# Shaping an antibody interface against a fungal DRBM domain

The target was a DRBM domain-containing protein from Obba rivulosa, possibly just one domain of it: MVALLSLLCDVDTRMQLNNTLQRLGWSTDSLQWSDQSSGPRHAPFWTSYVYINGTLYGQGQGANKDTSREAAAAQAYRTLAHQYNII

The starting binder was an antibody Fv: VH: QVQLVQSGSELKKPGASVKVSCKASGYTFTDANINWVRQAPGQGLEWMGWIVVALDKPTYAQGFTGRFVFSLDTSVSTAYLQISSLKAEDTAVYYCARSRALVSERNLRPNAMDVWGQGTTVTVSS VL: DIQMTQSPSTLSASVGDRVTITCRASQSIYKMLAWYQQKPGKAPKLLIYKASYLQSGVPSRFSGSGSGTEFTLTISSLQPDDFATYYCQQTHALPFTFGQGTKLEIK

Modelled complex:
Amino acid sequence: MVALLSLLCDVDTRMQLNNTLQRLGWSTDSLQWSDQSSGPRHAPFWTSYVYINGTLYGQGQGANKDTSREAAAAQAYRTLAHQYNII
Amino acid sequence: QVQLVQSGSELKKPGASVKVSCKASGYTFTDANINWVRQAPGQGLEWMGWIVVALDKPTYAQGFTGRFVFSLDTSVSTAYLQISSLKAEDTAVYYCARSRALVSERNLRPNAMDVWGQGTTVTVSS
Amino acid sequence: DIQMTQSPSTLSASVGDRVTITCRASQSIYKMLAWYQQKPGKAPKLLIYKASYLQSGVPSRFSGSGSGTEFTLTISSLQPDDFATYYCQQTHALPFTFGQGTKLEIK
């Protein structure tokens, strides 16, 4: 139950971003990513930036690129939803 | 103090090329995008496109996808507009203007152009 | 592309008048509209963003409203410094198109 809810929350965040783009009339190609690694080579951390139609909507960090992109996407959804009064 | 300073006015003949510069100061150049706006004599404002500075990625409005090229030199915080094969109808004032690249809950100015260059007059005549 | 239509194209008014300029979008732009003021020989100046937010340094006699497809710029008591051309711009979707402008003239 808790693990399923946790999985649904992750999927909901990414799907919420994609669904919001479609609702606003923007294609899935409107997303663009920039990823950067930092720190020591044996223990790097990643910072990801997500752009929507050229505007930076989110950034996030993680131990790998997938985790940092997930964090950036979550911030982008919250920023976009606030900007457009969806939440 | 945030500022965009453009290169001086140009007098050109048809078929020539022109490159207008737009030097930014007072902010981190990659934190904003540079828009290009055309205004023909006695006419309104026309959005030509922009360049996403952090990505070095231009986007052009329809009608500006041919002879118009946006570019950057980030080492000197400068954006450029190049117009090739100049025509008389290219006679206009060309503005650069920044819009902030970051949107946040506390900054609600996405894509609005809050700082403008002084404009560069390009005159194309025989 | 989203078309932006301003009305009127020219407006004559006196100092102290309340004036309203209208901007219409060809499809919903939510609240993603900016207003600019331009005086002859000068670059445009941002007045209002996101339909109703006043840019820093802009007098409080300027206000904006609207959402969806219809927007207004209001000057509550016209001053001599306000005679200029006004442009709306949608900031929702590329390309970020301008309205054709409204010239505000002294009567």
């Amino acid at each position: 139950m808790v693990a399923l809810l946790s999985l649904l929350c992750d999927v909901d965040t990414r799907m919420q971003l994609n669904n919001t783009l479609q609702r606003l009339g923007w294609s899935t190609d409107s997303l663009q990513w920039s990823d950067q690694s930092s720190g020591p080579r044996h223990a790097p951390f990643w910072t990801s930036y997500v752009y929507i139609n050229g505007t930076l909507y989110g950034q996030g960090q993680g131990a790998n690129k997938d985790t940092s992109r997930e964090a950036a996407a979550a911030q982008a959804y919250r920023t976009l939803a606030h900007q457009y009064n969806i939440i | 103090q945030v500022q965009l300073v453009q290169s001086g006015s140009e007098l050109k003949k048809p078929g020539a090329s022109v490159k207008v510069s737009c030097k930014a100061s007072g902010y981190t150049f990659t934190d904003a995008n540079i828009n290009w706006v055309r205004q023909a004599p006695g006419q309104g404002l026309e959005w030509m496109g922009w360049i996403v500075v952090a990505l070095d990625k231009p986007t052009y409005a329809q009608g500006f996808t041919g002879r118009f090229v946006f570019s950057l030199d980030t080492s000197v915080s400068t954006a450029y507009l190049q117009i090739s094969s100049l025509k008389a109808e290219d006679t206009a004032v060309y503005y650069c203007a920044r819009s902030r690249a970051l949107v946040s809950e506390r900054n609600l100015r996405p894509n609005a152009m809050d700082v403008w260059g002084q404009g560069t007059t390009v005159t194309v005549s025989s | 592309d989203i078309q932006m239509t301003q009305s009127p194209s020219t407006l004559s008014a006196s100092v102290g008048d309340r004036v309203t300029i209208t901007c219409r979008a060809s499809q919903s732009i939510y609240k993603m509209l900016a207003w600019y003021q331009q005086k002859p020989g000068k670059a445009p100046k941002l007045l209002i963003y996101k339909a109703s937010y006043l840019q820093s340094g802009v007098p409080s006699r300027f206000s904006g409203s609207g959402s969806g497809t219809e927007f207004t710029l209001t000057i509550s008591s016209l001053q001599p410094d306000d005679f200029a051309t006004y442009y709306c711009q949608q900031t929702h979707a590329l390309p970020f198109t301008f309205g054709q402008g409204t010239k505000l003239e002294i009567k």

Binder residues carry H: for the heavy chain or L: for the light chain, target residues have no prefix, and numbering is sequential along each chain. Every structure and binding outcome here was computed, and none was measured.

The site had two main parts. The heavy chain lay against strand residues Q32, Y51, T55 and L56 and the loop at G54, with CDR-H3 reaching over to a helix bearing H82, Q83 and Y84. The light chain met that helix too, along with neighboring L24 and W26.

## The strand edge and its surroundings

The first design combined H:A101P with L:Y30E. The alanine made a backbone hydrogen bond with L56, and the tyrosine rested against L24 and Y84. Predicted affinity was far lower, and the binder could not be placed reliably. Proline lacks a backbone NH and glutamate suits a greasy patch poorly, so either could have been responsible.

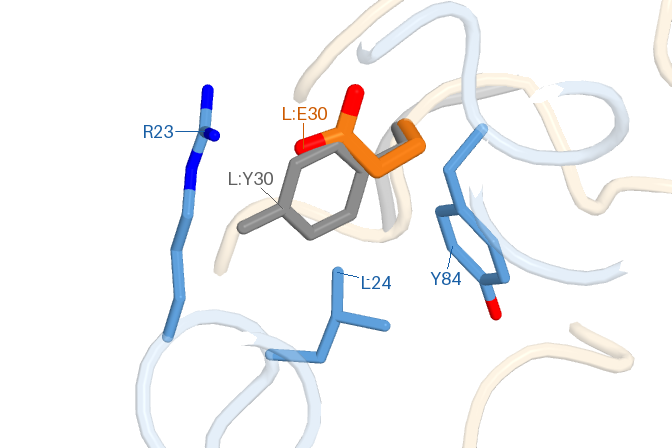
L:Y30E laid onto the earlier pose near R23, L24 and Y84, with the old side chain gray, the new one orange and target residues blue. Only one of the repeated predictions is pictured each time, with dashes for its possible hydrogen bonds; the discussion ignores those that don't recur across predictions.

Next came H:V52T and L:K31R. The valine sat against G54, while the lysine had no steady contact. This design was predicted to bind better and became the baseline. H:T52 touched Y51 and G54 and hydrogen-bonded to the G54 backbone, while L:R31 grazed N85. Elsewhere, H:E105 gained a salt bridge with R78, and H:V103 let go of T55, L56 and Y57. Threonine plausibly helped by adding a hydroxyl to a valine-like shape, though neither substitution was tested alone.

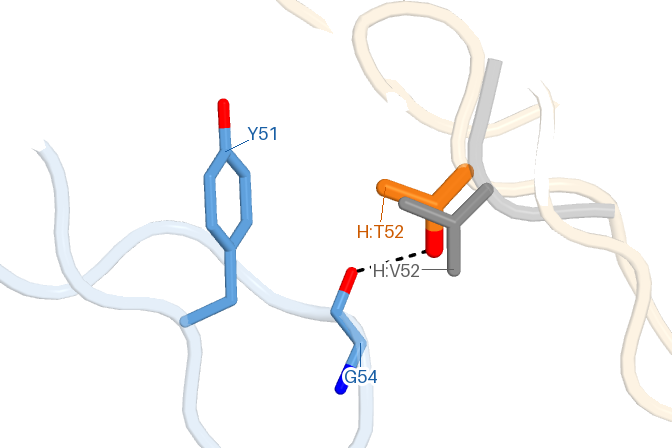
H:V52T beside Y51 and G54.

H:A101S changed an alanine that now only brushed T55, L56 and Y57. Computed binding went up, and the serine was carried forward. It touched T55 and L56 just as lightly, so the contacts did not explain the gain.

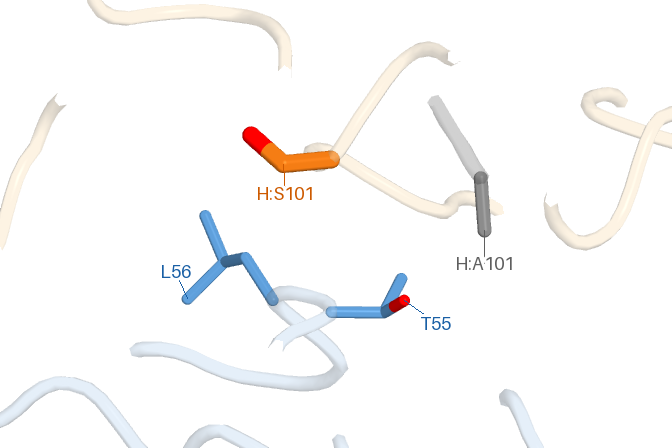
H:A101S near T55 and L56, with the old binder laid onto the new pose.

H:N33Y replaced an asparagine that hydrogen-bonded to the G54 backbone. The result was far inferior by the score. Tyrosine bonded to the backbones of G54 and L56 and pressed against G54 and T55, but H:L55 lost Q32. The ring may have been too bulky to fit without displacing its neighbors.

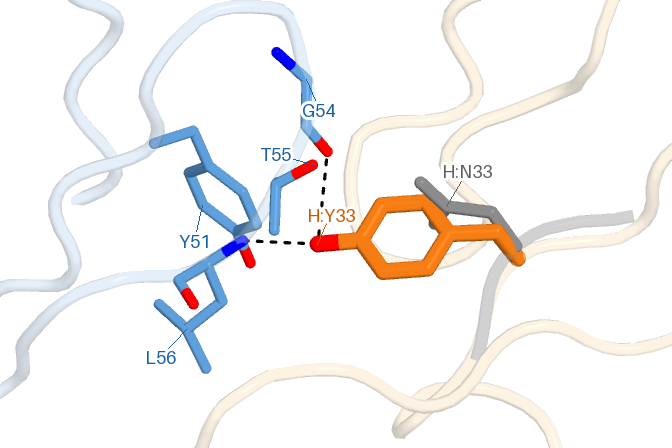
H:N33Y with Y51, G54, T55 and L56.

## The helix end and the strand face

L:M32Y put a ring in place of a methionine lying against Q83 and Y84. Computed binding fell sharply. The tyrosine kept only Q83, and hydrogen bonds disappeared between H:K57 and Q32, L:Y30 and the R23 backbone, and L:K50 and the Q83 backbone. Flexible methionine probably fitted a space that a rigid ring could not.

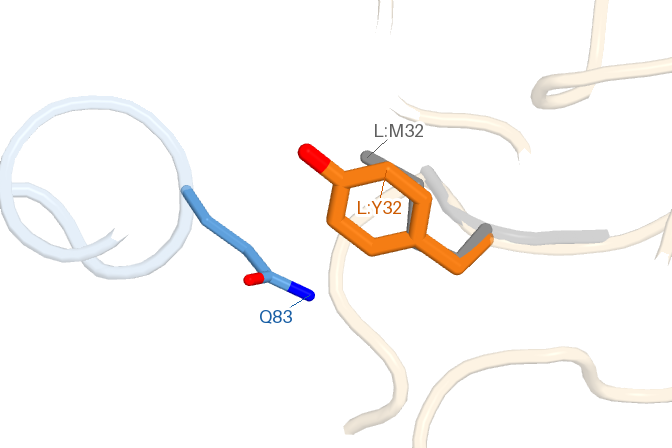
L:M32Y beside Q83, with the old binder laid onto the new pose.

H:L55N and H:R100Y changed a leucine that covered Q32 and Y51 and an arginine with no lasting contact. The pair was predicted to bind much worse and gave no trustworthy pose. Losing a nonpolar partner for Y51 was one possible cause, inseparable here from the added tyrosine.

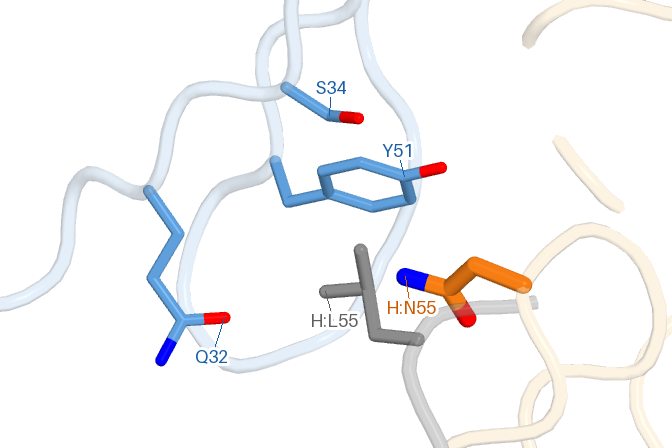
H:L55N near Q32, S34 and Y51.

H:L55F enlarged the same leucine, alongside H:L102M at a residue that skimmed L56. Predicted affinity dropped a long way. Phenylalanine reached S34 as well as Q32 and Y51, and methionine still only skimmed L56. However, H:T52 slid from Y51 toward G54 and lost its hydrogen bond there, while H:K57 lost its bond to Q32. The larger side chain may have unsettled CDR-H2.

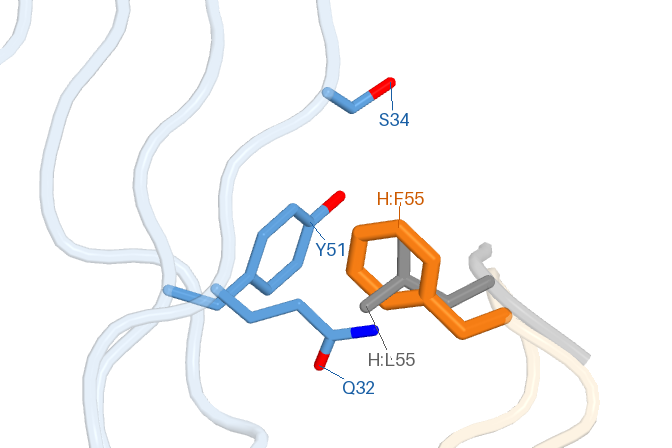
H:L55F with Q32, S34 and Y51.

## The patch at L24 and Y84

L:Y30Q altered the tyrosine that lay on L24 and Y84 and bonded to the R23 backbone. On its own, this substitution was expected to hurt badly. Glutamine retained only Y84, suggesting that a slim polar side chain could not span the hydrophobic patch.

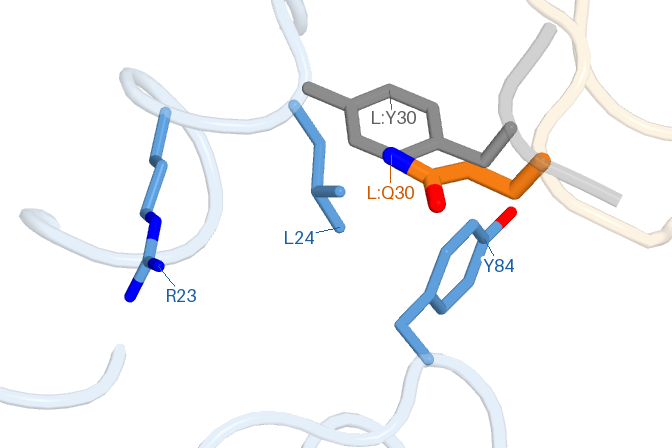
L:Y30Q near R23, L24 and Y84.

L:Y30L replaced that tyrosine together with H:N107V, at an asparagine whose backbone bonded to Q83. The design was far inferior to the baseline by the score, and its placement was uncertain. Leucine may have lacked the flat surface this patch favored, or the branched valine may have distorted CDR-H3.

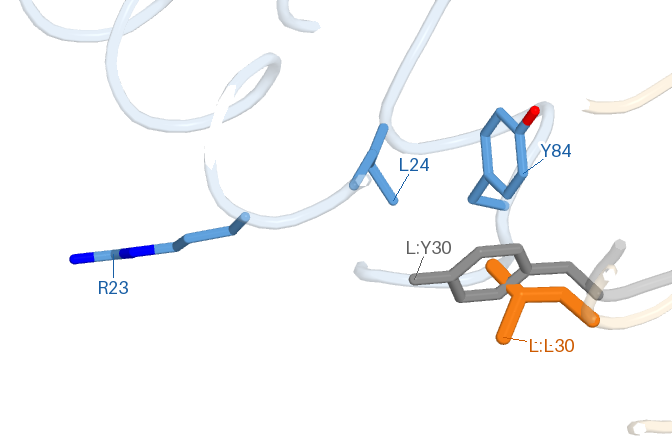
L:Y30L beside R23, L24 and Y84.

L:Y30F changed the same tyrosine, while H:L108G removed a side chain in faint contact with H82 and Q83. Predicted affinity was higher, and both substitutions entered the baseline. Phenylalanine stayed on L24 and Y84 without the R23 bond, and glycine grazed Q83. L:R31 now bonded to the H82 and Q83 backbones, and the H:E105 backbone bonded to Q83, while L:K50 lost its packing and backbone bond there. The ring thus seemed more important than its hydroxyl, although glycine could have contributed by letting CDR-H3 settle differently.

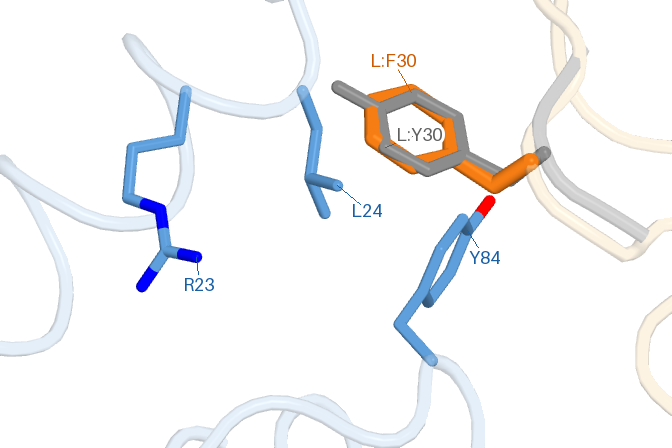
L:Y30F with R23, L24 and Y84.

## Where CDR-H3 and CDR-L3 met the target

H:S101K and L:L94I changed a serine now nestled against L56 and a leucine touching N53. Computed binding went down steeply, with no dependable pose to inspect. Lysine may have been too long for the strand edge, though isoleucine's different branching could also have mattered.

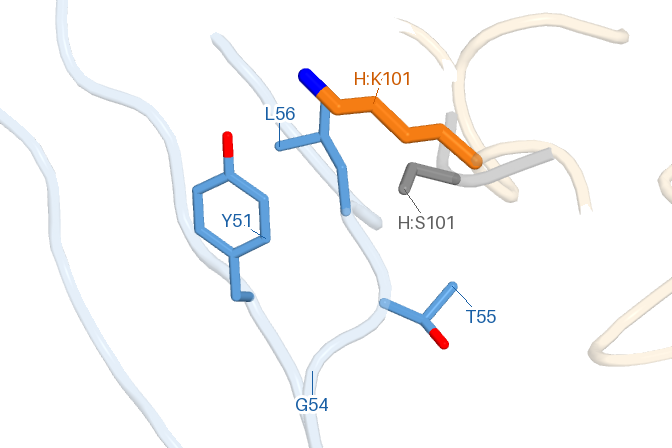
H:S101K laid onto the earlier pose near Y51, G54, T55 and L56.

Another design paired H:E105Y with L:H92N. The glutamate lay against R78 and H82, formed a salt bridge with R78 and bonded through its backbone to Q83. The histidine sat among L24, W26 and Y84, hydrogen-bonding to Y84 and the L24 backbone. This design was predicted to bind far worse, and no convincing complex emerged. Losing either the negative charge or the histidine ring could have accounted for that.

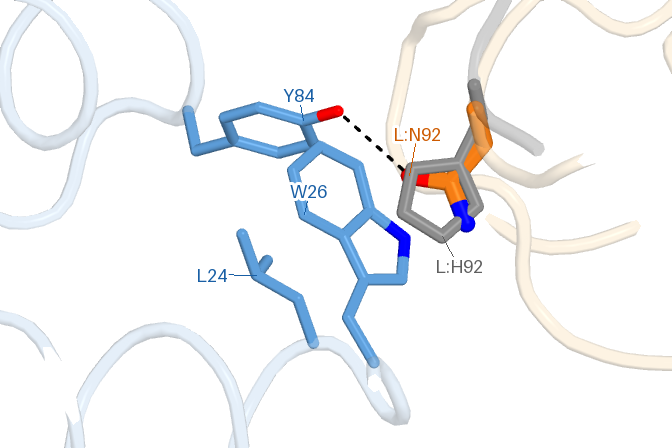
L:H92N among L24, W26 and Y84.

H:R100L swapped an arginine that made no steady target contact. Predicted affinity was about the same, so the baseline stood. Leucine did not engage the target either, which probably explained the tolerance. Backbone bonding with L56 shifted from H:L102 to H:S101 and H:V103, and some packing on L56 and Y57 was lost.

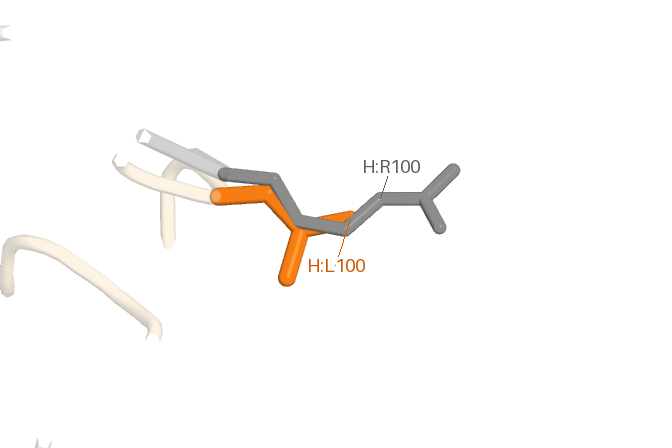
H:R100L, with no target residue close enough to be drawn.

## Around Y51 and Y84

H:A54D and L:F30H replaced an alanine that brushed Y51 and the phenylalanine on L24 and Y84. Together they were expected to hurt greatly. Aspartate leaned on Y51 and hydrogen-bonded to it, and histidine kept the phenylalanine's partners, but the H:E105 backbone lost its bond to Q83. The contacts explained little of so large a drop. Shielding either new polar group from water may have been costly.

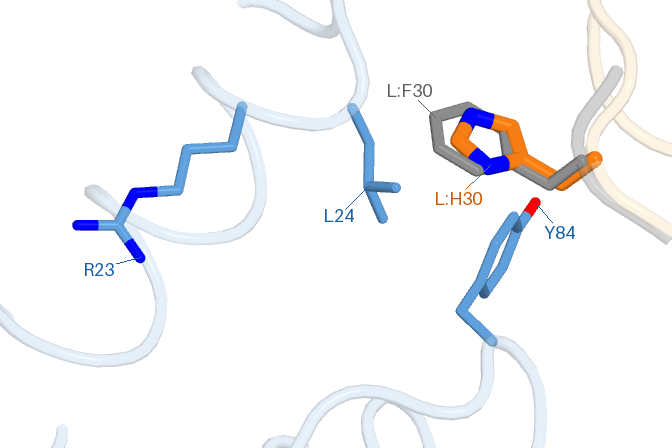
L:F30H near R23, L24 and Y84.

H:L55F returned with H:S104N, changing the leucine on Q32 and Y51 and a serine that grazed Q83. By the score, this design was far inferior. Phenylalanine touched only Y51, and asparagine found no steady partner. H:W50 came off G54, while H:T52 again gave up Y51 and its hydrogen bond for simple contact with G54. That recurrence suggested crowding by phenylalanine, without isolating it.

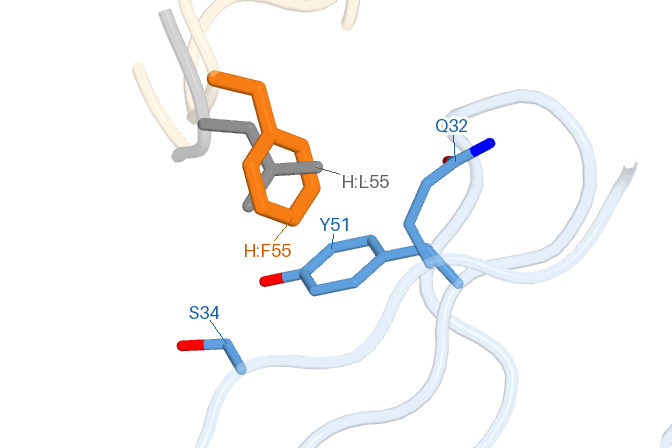
H:L55F beside Q32, S34 and Y51.

H:L55V alone shortened the leucine spanning Q32 and Y51. Computed binding went down. Valine held Y51 but not Q32, and CDR-H3 rearranged its bonds with L56, left Y57 and gained a backbone bond to H82. Leucine's extra reach probably mattered.

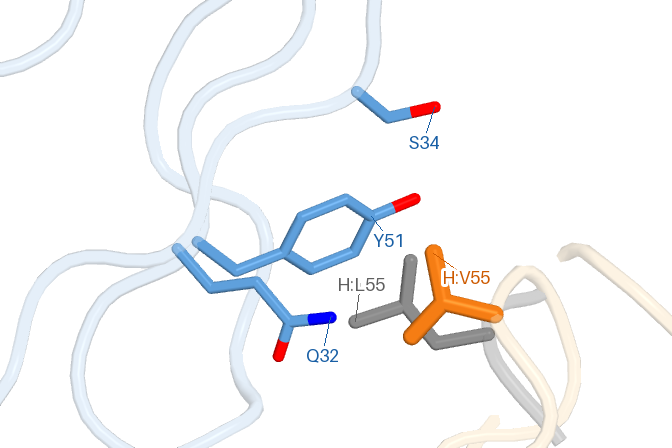
H:L55V with Q32, S34 and Y51.

## The backbone at L56, H82 and Q83

H:R100K and H:S101G changed the unengaged arginine and the serine against L56. Computed binding was essentially unchanged, and neither was kept. Lysine brushed T55, while glycine and H:V103 took over backbone bonding with L56 from H:L102, which also left Y57. The strand edge seemed to accept alternative backbone pairings.

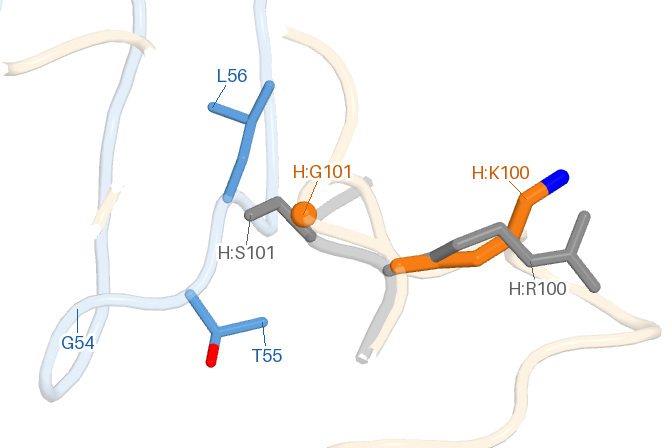
H:S101G and H:R100K near G54, T55 and L56.

L:F30Y and L:R31K restored the starting residues where phenylalanine covered L24 and Y84 and arginine bonded to the H82 and Q83 backbones. The design was predicted to bind worse. Tyrosine kept the packing and regained the R23 bond, but lysine made no steady contact. H:L55 also lost Q32, and the L56 pairing shifted. Arginine's broad guanidinium group may have suited the carbonyls at the helix end better, although the two reversions were not separated.

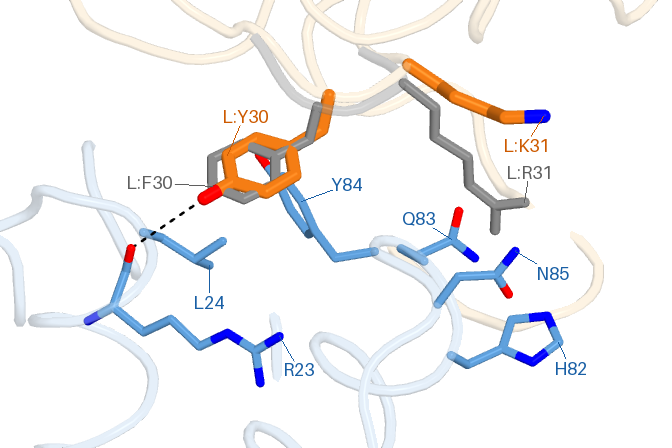
L:F30Y and L:R31K with R23, L24, H82, Q83, Y84 and N85.

## The interface as a whole

The best design carried H:V52T, H:A101S, H:L108G, L:Y30F and L:K31R. It was far superior to the start by the score, and its interface was predicted with moderate confidence.

Its sequence was: VH: QVQLVQSGSELKKPGASVKVSCKASGYTFTDANINWVRQAPGQGLEWMGWITVALDKPTYAQGFTGRFVFSLDTSVSTAYLQISSLKAEDTAVYYCARSRSLVSERNGRPNAMDVWGQGTTVTVSS VL: DIQMTQSPSTLSASVGDRVTITCRASQSIFRMLAWYQQKPGKAPKLLIYKASYLQSGVPSRFSGSGSGTEFTLTISSLQPDDFATYYCQQTHALPFTFGQGTKLEIK

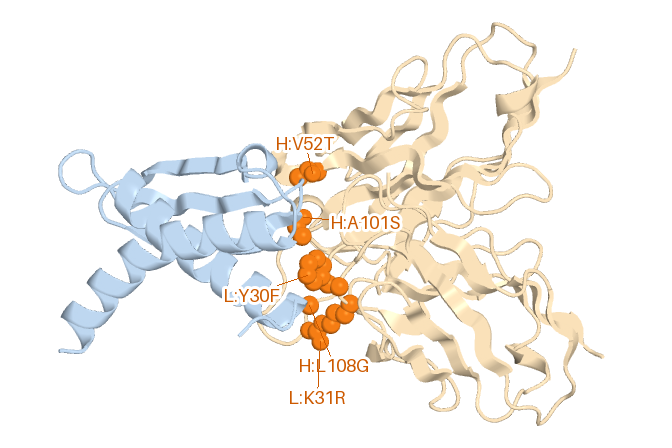
The final complex, with the target pale blue, the binder pale orange and side chains that differ from the start as orange spheres.

Along the strand edge, the predictions favored compact residues and hydrogen bonds to the target backbone. H:N33 and H:T52 bonded to G54, and the CDR-H3 backbone paired with L56, with a small residue such as serine at H:101. Over Q32 and Y51, leucine at H:55 appeared to offer the best balance of reach and bulk.

On the helical side, they favored a hydrophobic aromatic ring at L:30 against L24 and Y84, flexible methionine at L:32, and arginine at L:31 for the helix end. Histidine at L:92 and glutamate at H:105, opposite R78, also looked worth keeping, though they were only replaced together. H:100 tolerated leucine or lysine.

The predictions argued most directly against tyrosine at H:33 or L:32, glutamine at L:30 and valine at H:55. Paired substitutions also cast doubt on proline or lysine at H:101, asparagine or phenylalanine at H:55, and glutamate, leucine or histidine at L:30. Overall, they favored side chains that fitted without disturbing their neighbors over larger ones that simply touched more of the target.